An arginine on one strand of the host attachment protein from Myxococcota offered a binder both a positive charge and a long side chain to lie against. That protein, possibly just one domain of it, was the target for an 83-residue minibinder. Everything said here about binding, structures and outcomes alike, came from computational prediction rather than measurement.

Target sequence: MKRACIAIVDALRARIYTYEQTARDGAGATGALREVTDLVNPGRRGHDLYSTTKPGIKRSSPGGGTTDDHRDAHVDELDRRFARQVIAEIDRIAREQGYDRVLIVASPAMLGELRGVAGSLRRPELEVDYIARDLAQLTSPQIHDHLAQLRLVAPRRAVSAAG

Starting binder: MKLTEEMKEEVREIYEQTGGYKGFNEKVAARELVELLAYDELKEQGKDYNSSESVKEIYKELKNKYFSAYYDEIKELYDELKA

A model of the two together, with the target as the first chain:
């Protein structure tokens, strides 16, 4: 793979990268993975989607069952809305920058949501692949190393301050 | 501390790959370079970012050290590339 738009997604955020293979010093192909967009799930902006359920405060609600059923449906809708936002941004980048290859790397839960809303990416000129990996909490060079280990991208080039 | 030629080339490549995106500037380019420097320094020390909170803190300190050391020169180079 020489050029691609690569999205690294979980339920909290999406990190969207450009990937370009380079040939430097003739030692073999290396890749450059650069983060160009960072999207935060609006339903997770407060870092506690379930803040109305205050653990350890009280459980004196005798008429209410647990909040799990309503919480699950609400979380799914918020995650679906986020997945639409992520797909729209991938589509925009691919069109504006002329990528014909997209790689979507997501936690299993988000991958299902992303597949379900990815209709705009179903074009004959665009090749889309999905990878079930939860990498969004890693550093960018760790993400690159993981993708290279999977043989999806060329390895990154080490950079040293010491010369 | 001075940028090496390898580090300057990395800044040029960051600019070539991302310089057309809204919100990309010299601060973003500096953060990307220092992230690479800090990560490779951890690896040279035999440390893994994910192994403990103390290693994650060392990584943050390295990023801050390298950002402080190189930002002005990165900005100067980035401004020349934009011109």
């Amino acid at each position: 793979m020489k050029r691609a738009c690569i999205a690294i997604v979980d339920a909290l955020r999406a990190r969207i990268y450009t990937y370009e293979q380079t040939a430097r010093d003739g030692a073999g192909a290396t890749g450059a993975l650069r983060e160009v967009t960072d999207l935060v799930n609006p339903g997770r902006r407060g870092h506690d989607l379930y803040s109305t359920t205050k653990p350890g405060i009280k459980r004196s609600s005798p008429g209410g069952g647990t909040t799990d059923d309503h919480r699950d449906a609400h979380v799914d809708e918020l995650d679906r809305r986020f997945a639409r936002q992520v797909i729209a941004e991938i589509d925009r980048i691919a069109r504006e920058q002329g990528y014909d290859r997209v790689l979507i790397v997501a936690s299993p839960a988000m991958l299902g949501e992303l597949r379900g809303v990815a209709g705009s990416l179903r074009r004959p000129e665009l090749e889309v692949d999905y990878i079930a990996r939860d990498l969004a909490q890693l550093t960018s060079p760790q993400i690159h190393d993981h993708l290279a280990q999977l043989r999806l991208v060329a390895p990154r080039r080490a950079v040293s301050a010491a010369g | 501390m001075k940028l090496t030629e390898e580090m300057k080339e990395e800044v040029r490549e960051i600019y070539e790959q991302t310089g057309g995106y809204k919100g990309f500037n010299e601060k973003v380019a500096a953060r990307e370079l220092v992230e690479l420097l800090a990560y490779d320094e951890l690896k040279e020390q035999g440390k893994d970012y994910n192994s403990s909170e103390s290693v994650k803190e060392i990584y943050k300190e390295l990023k801050n050290k390298y950002f402080s050391a190189y930002y002005d020169e990165i900005k100067e180079l980035y401004d020349e590339l934009k011109a």

That arginine was the target's Arg34, and the binder's first helix met it with Glu10, Glu13 and Gln17. The second helix lay across the target's Pro141 and its tail, Arg156 to Ala161. Each variant was made from the best design so far, called the parent, and compared with it. All mutations were in the binder.

The pair p.Tyr39Arg and p.Tyr59Phe appeared detrimental to predicted binding, and the parent stayed. Tyr39 had rested against the target's Pro141, Gln142 and Arg156 and hydrogen-bonded to Asp145. The binder now docked differently, with Arg39 at the target's Leu150 to Leu152, while Phe59 lacked the tyrosine's contact with target Thr139. Repulsion from Arg156 may have contributed, though neither mutation was tested alone.

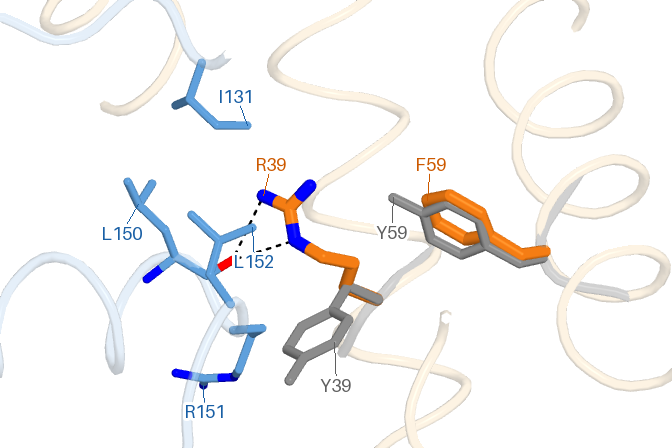
Mutations p.Tyr39Arg and p.Tyr59Phe near target Leu150, Arg151 and Leu152, with the old binder laid onto the new pose, old side chains gray, new ones orange and target residues blue. Dashes in these pictures mark polar contacts in a single prediction; the text counts only contacts that most of the models share.

The binder was altered by p.Glu32Gln. Its modelled grip tightened, and this variant became the parent. Glu32, in the second helix, had only grazed the target's Arg34 and Glu35, whereas Gln32 hydrogen-bonded to the backbone of that Glu35. An amide can donate a hydrogen bond where a carboxylate cannot, and removing a negative charge beside a target glutamate probably helped too.

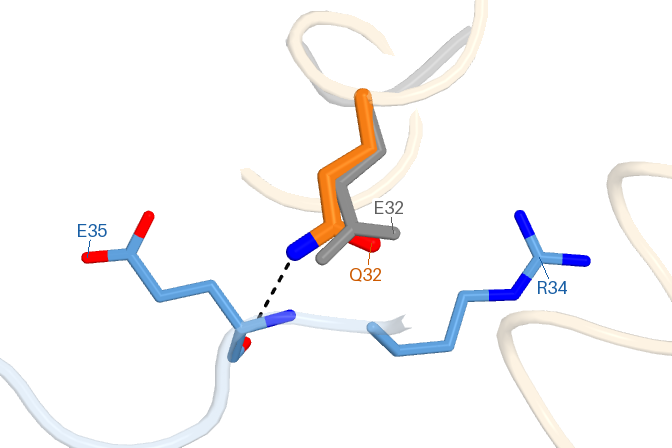
Mutation p.Glu32Gln beside target Arg34 and Glu35.

The variant with p.Glu10Gln and p.Gln17Glu was predicted to lose affinity and was dropped. Position 10 traded salt bridges with the target's Arg34 and Arg157 for a hydrogen bond to Arg34. Gln17 had hydrogen-bonded to the backbone of target Thr18 and Ala32, and to Thr18 and Arg34 besides. Glu17 gave up that network for a salt bridge with Arg34. Moving the charge along the helix apparently cost more than it returned.

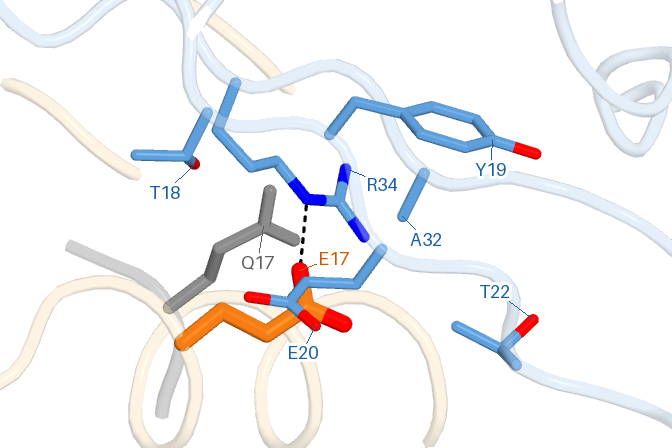
Mutation p.Gln17Glu among target Thr18, Glu20, Ala32 and Arg34.

Together, p.Glu35Tyr and p.Glu44Tyr appeared highly detrimental to computed binding, so the parent was kept. The binder's Glu35 had sat against target Pro141, and Glu44 had skimmed Ser160. No reliable complex emerged to show what the tyrosines did. A bulky ring at the more closely engaged position 35 was a plausible, unproven culprit.

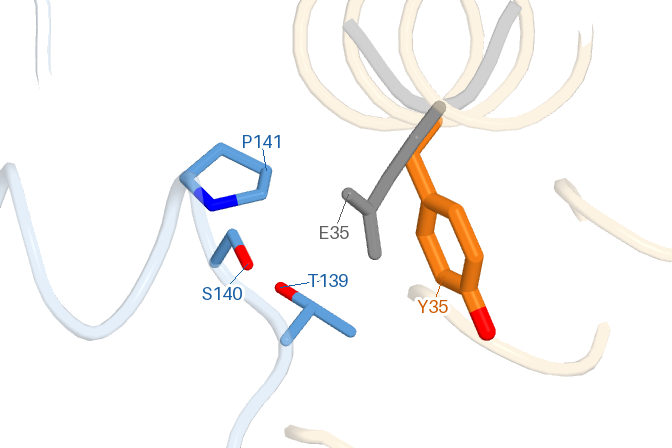
Mutation p.Glu35Tyr near target Thr139, Ser140 and Pro141, with the variant laid onto the parent's pose.

The binder was altered by p.Gln17Gly and p.Tyr66Trp. Its predicted grip loosened, and both were discarded. Trp66, in the third helix, leaned on target Ala161 as the tyrosine had. Gly17, lacking a side chain, lost the glutamine's hydrogen bonds and only brushed the target strands. Glycine also tends to destabilize helices, making it the likelier cause.

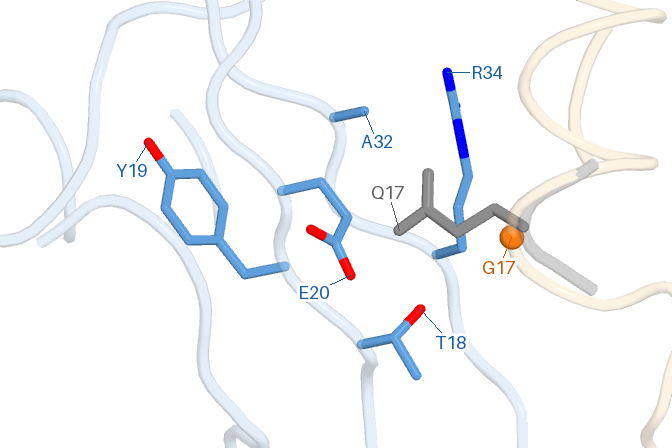
Mutation p.Gln17Gly opposite target Thr18, Glu20, Ala32 and Arg34.

The p.Asn50Gln variant was expected to keep roughly the parent's affinity and did not replace it. In a binder loop, Asn50 had hardly reached the target's Leu138 and Gln142. The longer glutamine lay against the first and hydrogen-bonded to the second, but extra contacts did not bring a better result.

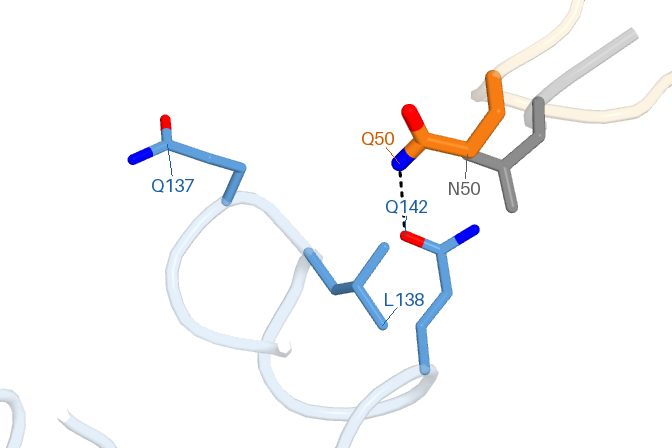
Mutation p.Asn50Gln beside target Leu138 and Gln142.

The combination of p.Leu37Ile and p.Asp40Glu appeared strongly beneficial to predicted binding and became the parent. Ile37 covered the same target residues as leucine, Val159 to Ala161. Glu40 retained the salt bridge with target Arg156 and the contact with Ala158, but lost a hydrogen bond to the Val159 backbone. Branching at 37 or longer reach at 40 may have fitted the tail better, though the contacts did not explain so large a gain.

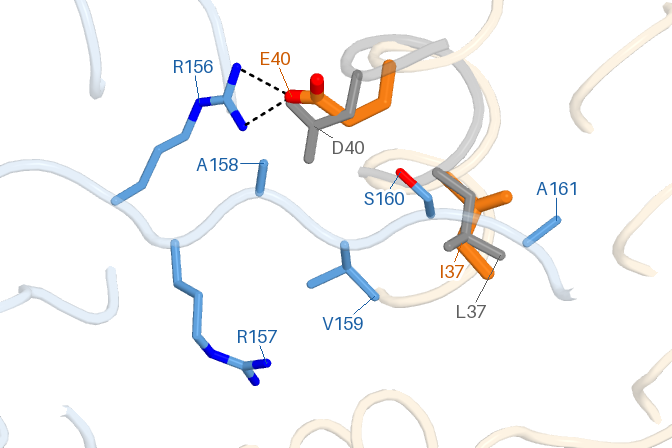
Mutations p.Leu37Ile and p.Asp40Glu along target Arg156 to Ala161.

The binder was altered by p.Gln32Asp, p.Glu40Lys, p.Glu44Met and p.Asp48Ala. Its modelled grip loosened greatly, and the parent stood. No trustworthy pose was found. Asp32 removed the amide that had bonded to the target's Glu35 backbone, and Lys40 put a positive charge where an acid had paired with target Arg156. Both seemed likelier causes than the changes at 44 and 48, which had been marginal to the interface.

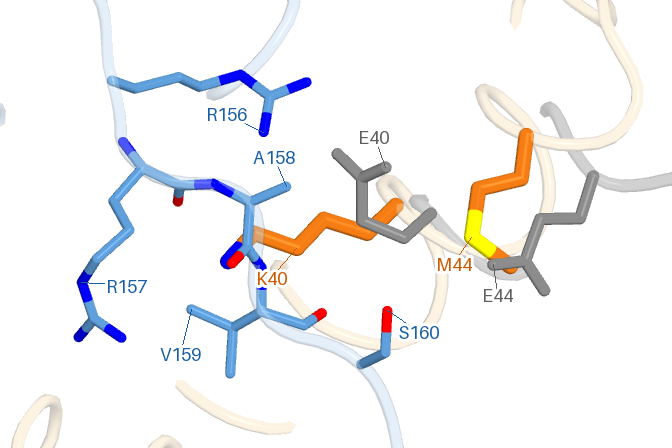
Mutations p.Glu40Lys and p.Glu44Met near target Arg156 to Ser160, with the variant laid onto the parent's pose.

The variant carrying p.Gln17Glu and p.Leu36Asp was predicted to lose much affinity and was set aside. Glu17 again exchanged its hydrogen bonds for a salt bridge with target Arg34, while the binder's Glu13 lost its own bridge to that arginine. Leu36 had pressed against target Pro141, which the short, charged Asp36 scarcely met. Polar and hydrophobic contacts thus weakened together, perhaps compounding the cost.

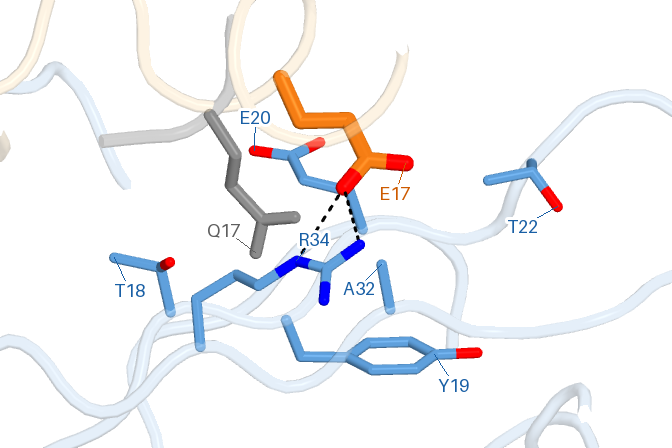
Mutation p.Gln17Glu facing target Thr18, Glu20, Ala32 and Arg34.

The set p.Glu9His, p.Gln32Asn, p.Ile37Val and p.Asn50Ser appeared beneficial to computed binding and was carried forward. Asn32 kept the bond to the target's Glu35 backbone and added contact with Arg34. Val37 still met target Val159 and Ala161, though not Ser160. Ser50 preserved a hydrogen bond to target Gln142 that Asn50 had by then formed, and His9, replacing an unengaged glutamate, just reached target Arg157.

Elsewhere, the binder's Thr4 and Met7 settled against target Ala161 and Tyr21 gained a hydrogen bond to target Thr37, while Leu36 left target Pro141. The gain may have come from this resettling, and no single mutation could be credited.

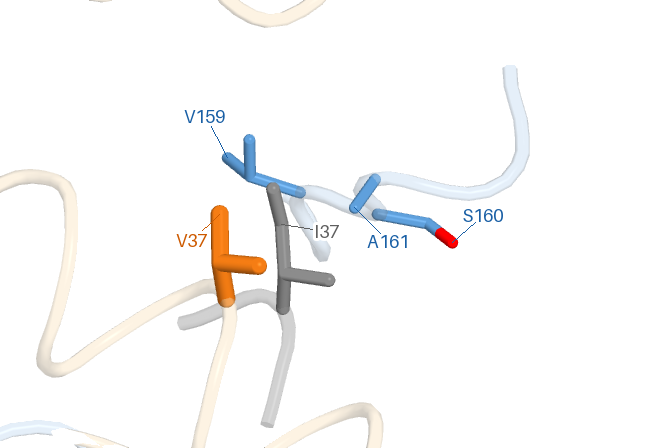
Mutation p.Ile37Val against target Val159, Ser160 and Ala161.

The binder was altered by p.Gln17Glu, p.Tyr21Leu, p.Leu36Asp and p.Tyr39Glu. Its predicted grip stayed about the same, and the parent was retained. Glu17 again lost the glutamine's network and paired with target Arg34, and Asp36 made only glancing contacts. Leu21 gave up the tyrosine's hydrogen bonds but stayed against target Val36, Ile93 and Gln97, adding Glu96. Glu39 hydrogen-bonded to target Thr139 and still met Pro141.

New links also formed, from the binder's Glu6 to target Arg157 and from Lys22 to target Arg92 and Glu96. These may have offset the mutations at 17 and 36, which had been so costly in an earlier parent.

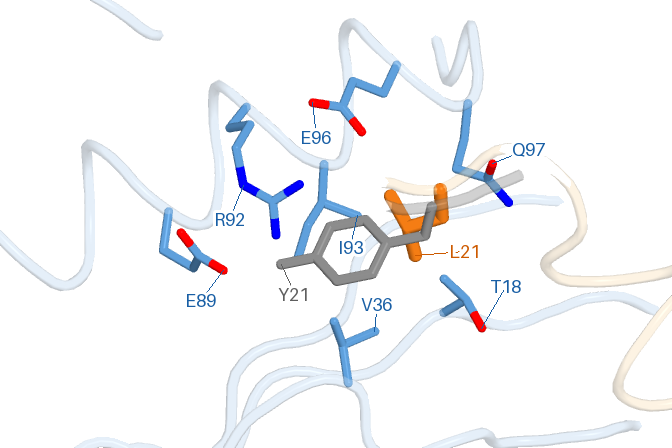
Mutation p.Tyr21Leu among target Val36, Glu89, Ile93, Glu96 and Gln97.

The p.Ser50Pro variant was expected to hold the parent's affinity and was not adopted. Proline lost the hydrogen bond to target Gln142, but the binder's neighbouring Tyr49 gained a backbone hydrogen bond with that residue and a contact with Leu138. The loop seemed able to compensate.

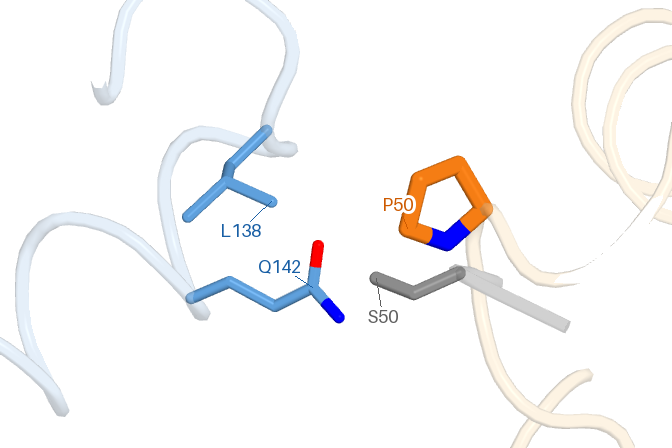
Mutation p.Ser50Pro near target Leu138 and Gln142.

The pair p.Val37Leu and p.Tyr39His appeared inconsequential for modelled binding, leaving the parent in place. Leu37 regained target Ser160. His39 covered less of the target than tyrosine, but kept Pro141 and hydrogen-bonded to Arg156, with which the binder's Glu40 re-formed a salt bridge. Gains and losses apparently balanced.

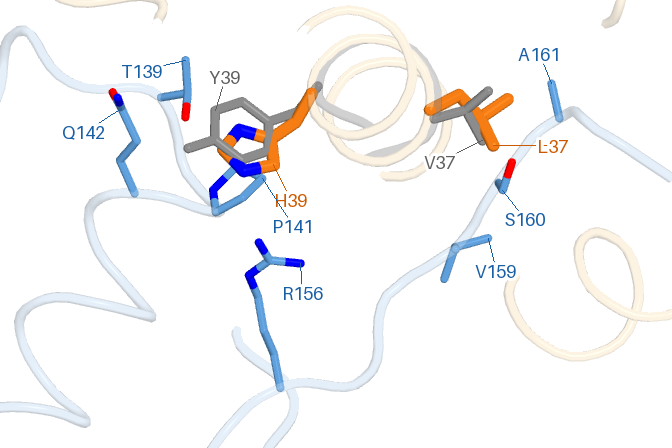
Mutations p.Tyr39His and p.Val37Leu near target Pro141, Arg156, Val159 and Ala161.

The binder was altered by p.Glu6Lys. Its computed grip was essentially unchanged, and so was the choice of parent. Glu6 had touched target Val159 and hydrogen-bonded to the Ser160 backbone, whereas Lys6 merely approached Gly163. Those contacts at the edge of the site were seemingly dispensable.

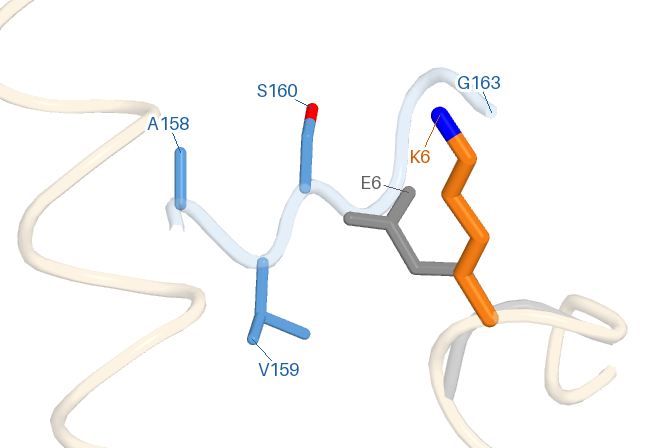
Mutation p.Glu6Lys near target Val159, Ser160 and Gly163.

The variant with p.Met7Ile and p.Tyr39Lys was predicted to lose a great deal of affinity and was rejected. It gave no dependable pose. Met7 had lain against target Ala161, and Tyr39 against target Thr139, Pro141, Gln142 and Arg156. Like arginine before it, Lys39 may have been repelled by Arg156, although Ile7 could have shared the blame.

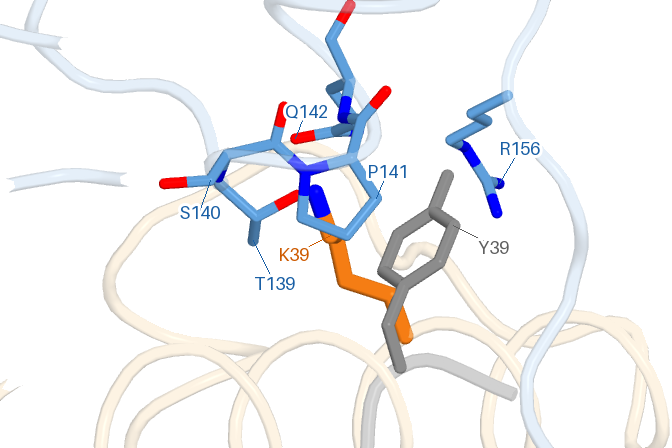
Mutation p.Tyr39Lys near target Thr139, Pro141, Gln142 and Arg156, with the variant laid onto the parent's pose.

The best design overall carried p.Glu9His, p.Glu32Asn, p.Leu37Val, p.Asp40Glu and p.Asn50Ser. It had a confidently modelled interface and was predicted to bind far better than the start.

Final binder: MKLTEEMKHEVREIYEQTGGYKGFNEKVAARNLVELVAYEELKEQGKDYSSSESVKEIYKELKNKYFSAYYDEIKELYDELKA

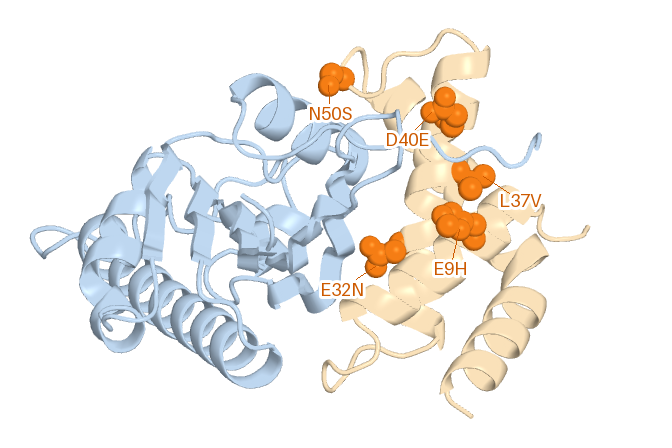
The whole final complex, with the target pale blue, the binder pale orange and side chains that differ from the start as orange spheres.

Along the target's strands, the predictions favored an acid at binder position 10 facing Arg34 and Arg157, glutamine at 17 to hydrogen-bond with the backbone, and a neutral amide at 32 beside target Glu35. Tyrosine or leucine at 21 covered target Val36 and Ile93. Against the target's tail, they favored an aliphatic side chain at 37 and glutamate at 40, with Leu36 alongside. Tyrosine at 39 covered target Pro141, though histidine and glutamate were tolerated alongside other mutations. Positions 6 and 50 were permissive.

The predictions argued against positive charge at 39 or 40 near target Arg156, glycine at 17, tyrosines at 35 and 44 together, and acids at 17 and 36 without compensating contacts. Each of these warnings came from variants with several mutations, so each remained an inference.